Interviewer: The target is a winged helix family transcriptional regulator from Erysipelotrichaceae, and the binder is a 68-residue minibinder.
Target sequence: MMTNYPSKSRYVALEGAIVYDSQTQTIRTPKTIVALTPSERRIVRRLVENQGEVVSREQLMLDLWNTSEYIGEGTLTTHISRLRRKLKRQIGCGLIQTVKGKGYKLPKR
Starting binder sequence: QRRREEARARRRFRRLLRRMAGLSAAQKLEGLEEMFLRRGAGGFTLAEISVLFSFIDELRAEVRREQQ

The predicted pose of the binder on its target:
């Protein structure tokens, strides 16, 4: 796994006119800023750091876990489902792709 | 290096806004929003995105103040 240093730009281009703002940890368009819960911020940060690549369910569950004590797949699936739904509702695009049997990714662009 | 790119972008967008001087803050805001929406994030450098969103945020605040 490649070490990703977030010393770069504040904004990361996502799909269309959507960007990730690394300073506020929000997803936004010019007109809409989507606030993220603490769990959603961890998910999005990991996906953005690995944009274009599949992030395993195991890695995401560890990221949601304070000390790696526990996170079940049902819990991760619930977080992803709610996040995708919120994004679709607020900015018209769920952004996150499920890669069946492997994990999730944010496509490049 | 990044500061130089942002400064250049800032000057460019200020020049654009000066050409819009006869427009209200709301009209300027709509113009910048439409420009970004039409081109998409991929049509701008990251420095340009940073500067553009700062101007959009400032204009939005100005519009909000004018409506109070």
């Amino acid at each position: 796994m490649m070490t990703n240093y977030p010393s770069k730009s504040r904004y990361v281009a996502l799909e269309g006119a959507i960007v990730y703002d690394s300073q506020t940890q929000t997803i936004r368009t010019p007109k809409t800023i989507v606030a993220l819960t603490p769990s959603e911020r961890r998910i999005v940060r990991r996906l953005v750091e690995n944009q274009g690549e599949v992030v395993s369910r195991e890695q995401l569950m560890l990221d949601l876990w304070n000390t790696s004590e526990y996170i079940g797949e049902g819990t991760l699936t619930t977080h992803i489902s709610r996040l995708r739904r919120k994004l679709k509702r607020q900015i018209g695009c769920g952004l996150i792709q499920t890669v069946k049997g492997k994990g999730y990714k944010l496509p490049k662009r | 290096q990044r500061r130089r790119e942002e400064a250049r972008a800032r000057r460019r967008f200020r020049r654009l806004l000066r050409r819009m001087a006869g427009l209200s803050a709301a009209q300027k805001l709509e113009g910048l929003e439409e420009m970004f929406l039409r081109r998409g994030a991929g049509g701008f450098t990251l420095a340009e995105i940073s500067v553009l969103f700062s101007f959009i945020d400032e204009l939005r605040a100005e519009v909000r103040r004018e409506q109070q």

Designer: Everything we discuss here, structures and outcomes alike, is computed; none of it has been measured in an experiment.

Interviewer: Start with R2F, in the binder's first helix. Does it impair binding of this binder to the target?

Designer: No, it is predicted to improve binding, so R2F becomes the running best. In the starting model, the side chain of R2 hydrogen-bonds to the backbone of the target's K8, in a loop. F2 gives that up and shows no steady contact of its own in this model. The contacts therefore don't explain the gain.

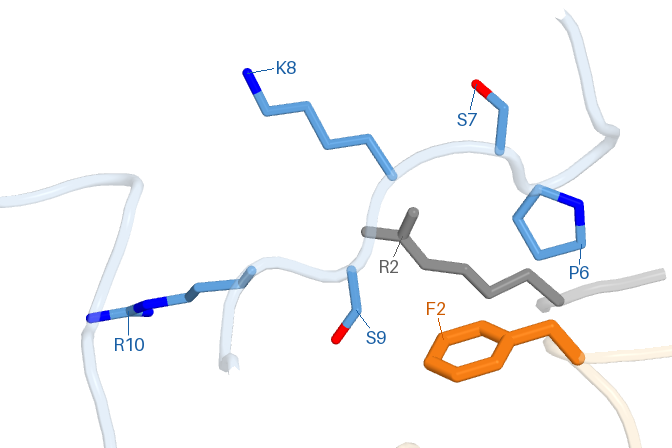
Close-up of R2F, with the old side chain in gray, the new one in orange and target residues P6, S7, K8, S9 and R10 in blue. Each close-up shows one of several predicted models, with close polar atoms joined by dashes; the text goes by what most predictions agree on, which may be fewer bonds.

Interviewer: Next is D57E, in the third helix, where D57 forms a salt bridge with the target's R28. How does this variant stack up against the running best on binding?

Designer: Behind it, by prediction, so D57 stays. E57 has the same negative charge and still pairs with R28. Elsewhere, the binder's E33 loses its salt bridge with the target's K31, while neighboring E34 gains one. Charge alone evidently isn't enough here; the longer side chain may simply suit the spot less well.

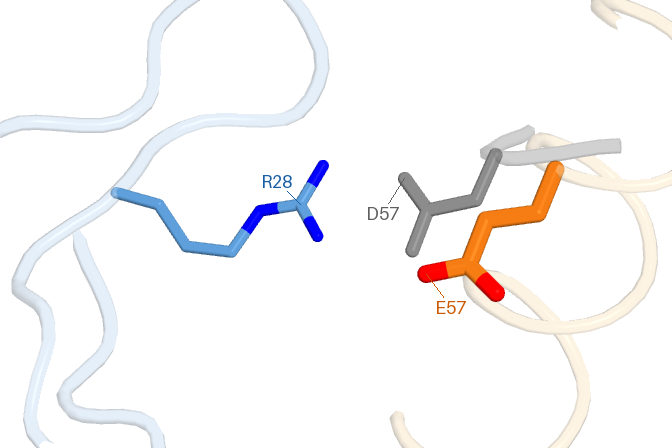
Close-up of D57E beside the target's R28.

Interviewer: F53K is also in the third helix. Would you expect it to help this binder engage the target?

Designer: No, it is predicted to hinder engagement badly, and F53 is kept. F53 lies against a broad patch of the target: Y11, V19, R28 and T29 on its strands, and P30 in a loop. With K53 the model has no reliable placement for the binder, so there are no new contacts to compare. A likely reason is that lysine swaps a large aromatic surface for a positive charge close to the target's own R28.

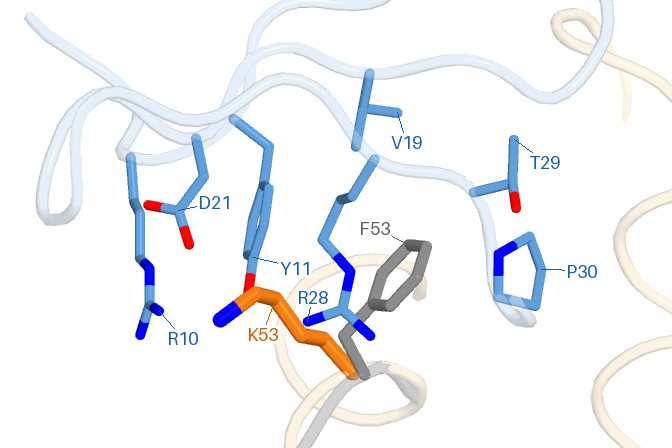
Close-up of F53K, the variant laid onto the earlier design's pose, near target residues R10, Y11, V19, D21, R28, T29 and P30.

Interviewer: Now E33V, in the second helix. Does it impair binding?

Designer: Yes, the prediction is that binding is impaired, so E33 remains. E33 rests against the target's P30 and K31 and also forms a salt bridge with K31. V33 still touches both residues, but an uncharged side chain can't form the salt bridge. Losing that charge pairing probably accounts for the drop.

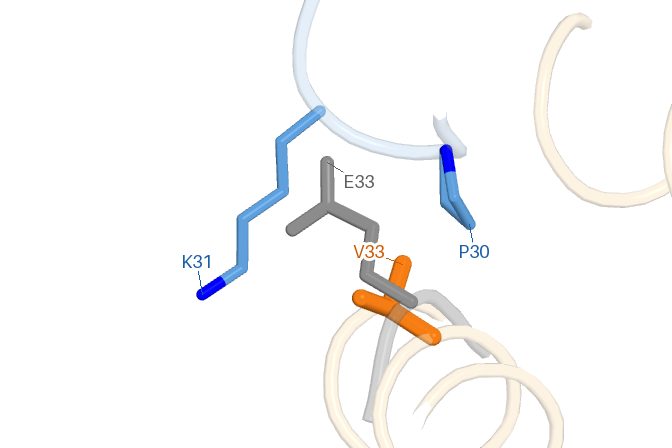
Close-up of E33V beside target residues P30 and K31.

Interviewer: What about G40K, in the loop between the second and third helices? How does it compare with the running best?

Designer: Far behind it, by prediction, and G40 stays. G40 makes only marginal contact with the target's G16 and A17, yet with K40 the modelled complex no longer settles into a dependable arrangement. Glycine has no side chain, so a long, charged one may be too much for this close spot. That is an inference, since there is no trustworthy model of the variant to check.

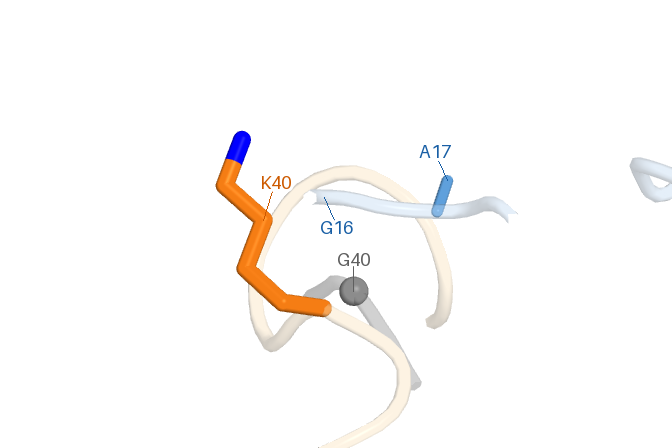
Close-up of G40K near target residues G16 and A17.

Interviewer: Then I49D, in the third helix, facing the target's Y11. Would you expect it to help?

Designer: No, it should hinder engagement severely, according to the prediction. The design goes no further, and I49 is retained. I49 makes a nonpolar contact with Y11. D49 leaves the model without a credible binding pose, plausibly because a small charged group is a poor replacement for greasy surface against an aromatic ring.

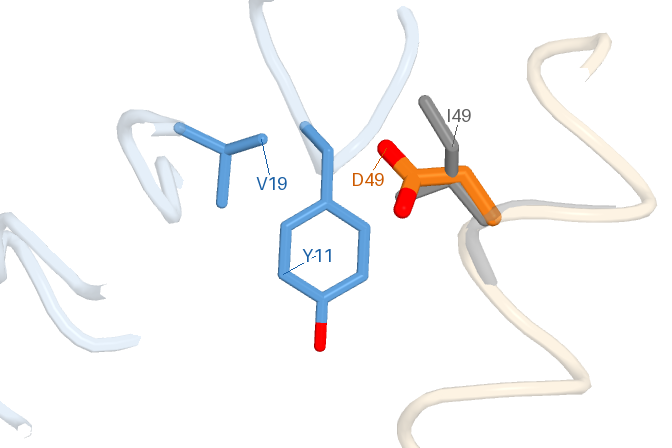
Close-up of I49D, the variant laid onto the earlier design's pose, near target residues Y11 and V19.

Interviewer: L37I is a subtler change, in the second helix. Does it impair binding?

Designer: No, binding is predicted to improve, and L37I joins R2F in the running best. L37 sits against the target's P30 and K31. I37 keeps both contacts and adds A17, from another loop. The two side chains are equally greasy but differ in shape, so the branched isoleucine may simply fit this pocket better.

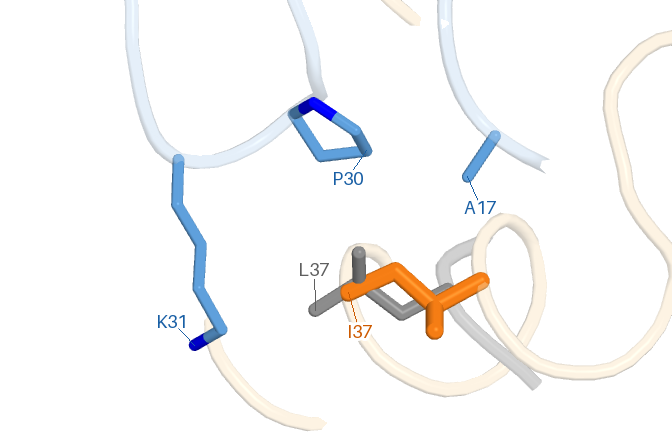
Close-up of L37I beside target residues A17, P30 and K31.

Interviewer: Back to the loop with A41L. A41 touches the target's A13, and its backbone hydrogen-bonds with the backbone of G16. How does the variant stack up?

Designer: Far behind the running best, by prediction, so A41 stays. L41 keeps the backbone hydrogen bond but trades A13 for A17, and the whole binder shifts. F36 and I37 both lose their contact with the target's P30. E33 drops its salt bridge with K31 and picks up a hydrogen bond with T29, while E30 takes over the pairing with K31. The larger side chain probably can't be accommodated without that shift.

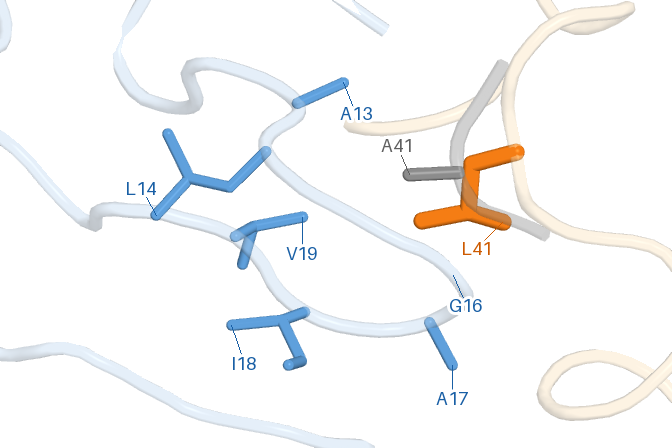
Close-up of A41L near target residues A13, L14, G16, A17, I18 and V19.

Interviewer: Position 57 again, this time D57N. Would you expect it to help the binder engage the target?

Designer: No, it is predicted to hinder engagement, and D57 is kept once more. N57 is about the same size as aspartate but has no charge, so the salt bridge with the target's R28 becomes an ordinary hydrogen bond. F2 gains contact with the target's S9, while S50 loses Y11. The weaker pairing with R28 is the likely cause. Together with D57E, this suggests that both the charge and the shorter length matter.

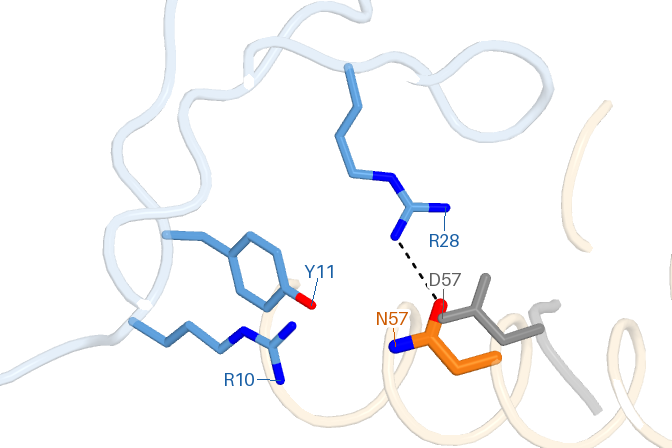
Close-up of D57N near target residues R10, Y11 and R28.

Interviewer: E6L returns to the first helix, where E6 has no steady contact with the target. Does it impair binding?

Designer: No, it is predicted to improve binding, so E6L is carried forward with R2F and L37I. L6 now rests on the target's P6. Nearby, F2 gains contact with S7 and S9, and the binder's R3 reaches Y5. A nonpolar side chain suits proline, and it may help this end of the helix settle against the loop.

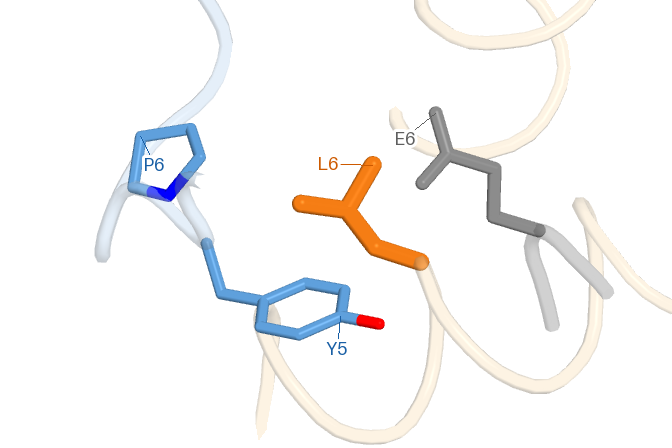
Close-up of E6L beside target residues Y5 and P6.

Interviewer: R3 now contacts the target's Y5 and hydrogen-bonds to its backbone. How does R3A compare with the running best?

Designer: Roughly level, by prediction. With no gain, R3 stays. A3 loses the hydrogen bond but still touches Y5. That bond apparently contributes little to the predicted binding.

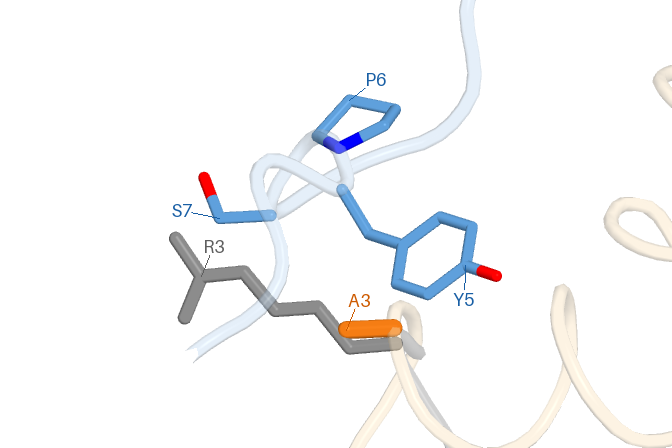
Close-up of R3A near target residues Y5, P6 and S7.

Interviewer: F2R puts arginine back at position 2, now with I37 and L6 in place. Would you expect it to help?

Designer: No, it should hinder engagement strongly, according to the prediction, and F2 remains. In the running best, F2 lies across the target's P6, S7, K8 and S9. R2 has little more than a glancing contact with S9. R3 loses Y5, L6 loses P6, and I56 in the third helix loses P30. A positive charge beside K8 may be unwelcome, and the aromatic surface is gone.

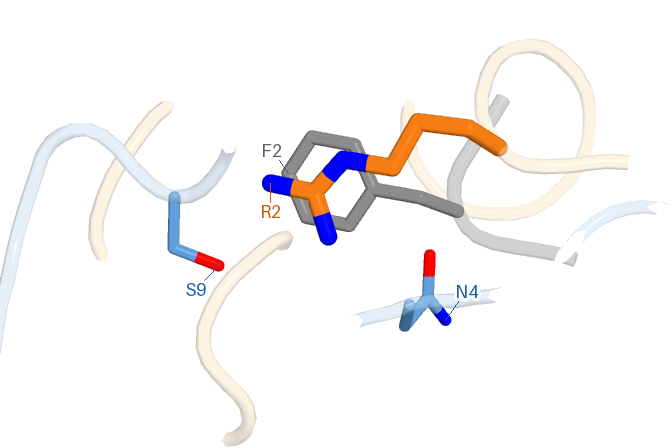
Close-up of F2R, the old binder laid onto the new pose, near target residues N4 and S9.

Interviewer: F2S tests a small, uncharged side chain at the same position. Does it impair binding?

Designer: Yes, binding is predicted to be heavily impaired, and F2 is kept. S2 makes no lasting contact with the target, and the same neighboring contacts disappear: R3 with Y5, L6 with P6 and I56 with P30. Serine has no charge to blame, so the missing bulk and greasy surface look like the more general problem.

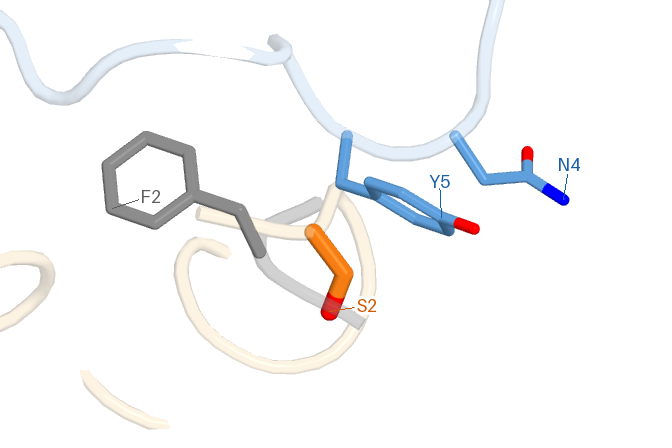
Close-up of F2S, the old binder laid onto the new pose, near target residues N4 and Y5.

Interviewer: R3E reverses the charge at position 3. How does it stack up?

Designer: About level with the running best, by prediction, so R3 stays. E3 gives up the hydrogen bond to the backbone of Y5 but keeps touching that residue, while I56 loses its contact with P30. As with R3A, contact with Y5 survives, and the charge at position 3 seems to matter little.

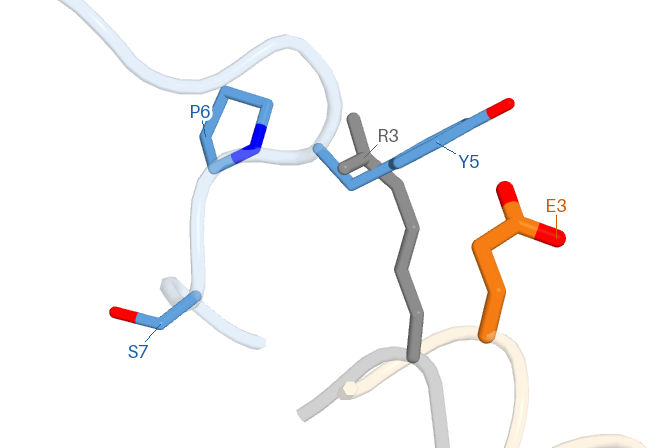
Close-up of R3E near target residues Y5, P6 and S7.

Interviewer: L46F enlarges a side chain in the third helix that sits against the target's S9. Would you expect it to help?

Designer: No, the prediction is that it hinders engagement greatly, and L46 is retained. F46 still touches S9, but the first helix loses ground: F2 lets go of K8, R3 of Y5 and L6 of P6. The bulkier ring may be crowding this area and disturbing the helix.

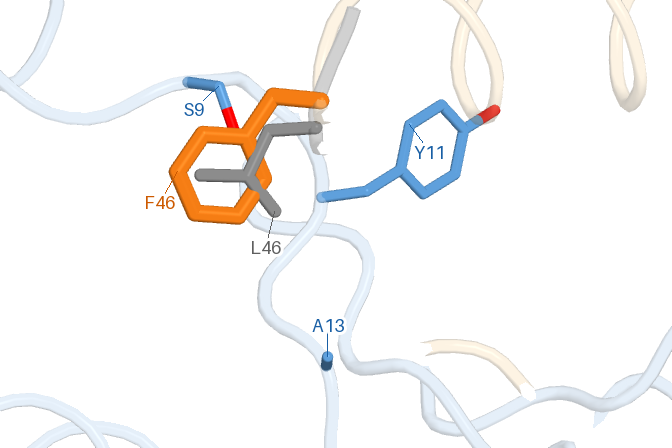
Close-up of L46F near target residues S9, Y11 and A13.

Interviewer: And F2E, with a negative charge that could in principle attract the target's K8. Does it impair binding?

Designer: Yes, severely, by prediction, so F2 stays. E2 only grazes P6 and forms no salt bridge with K8, and R3 and L6 again lose their contacts with Y5 and P6. Arginine, serine and glutamate all fail here in the models, and what they share is the loss of phenylalanine's large nonpolar surface.

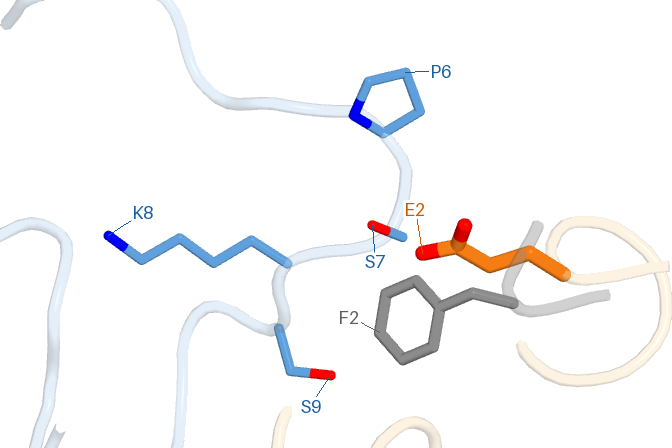
Close-up of F2E near target residues P6, S7, K8 and S9.

Interviewer: Which design finishes as the overall best?

Designer: The one carrying R2F + L37I + E6L, predicted to bind far better than the starting design.
Final binder sequence: QFRRELARARRRFRRLLRRMAGLSAAQKLEGLEEMFIRRGAGGFTLAEISVLFSFIDELRAEVRREQQ

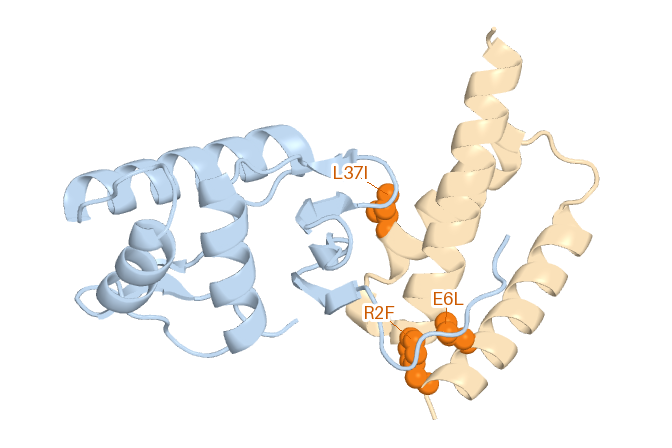
The whole final complex, target in pale blue and binder in pale orange, with the side chains that differ from the start shown as orange spheres.

Interviewer: So what does this target want from a binder?

Designer: The predictions favor a greasy core with a few well-placed charges. In the third helix, keep F53 over Y11, V19, R28, T29 and P30, and nonpolar I49 on Y11; a charged replacement at either is predicted to be ruinous. Keep L46 too, since a larger ring there fares badly.

At the edge, D57 should stay a short, negative partner for R28, and E33 should keep its charge for K31. Isoleucine is favored at position 37, near A17, P30 and K31. In the loop, G40 and A41 should stay small.

Along the first helix, the models favor phenylalanine at position 2 against the loop from P6 to S9, with leucine at position 6 on P6. Why R2F helped at the outset remains unclear, but every later replacement of F2 is predicted to cost a great deal. Position 3 is tolerant, so it is a reasonable place to adjust other properties. What to avoid is polar or charged side chains where the binder needs nonpolar contact, and extra bulk where the fit is close.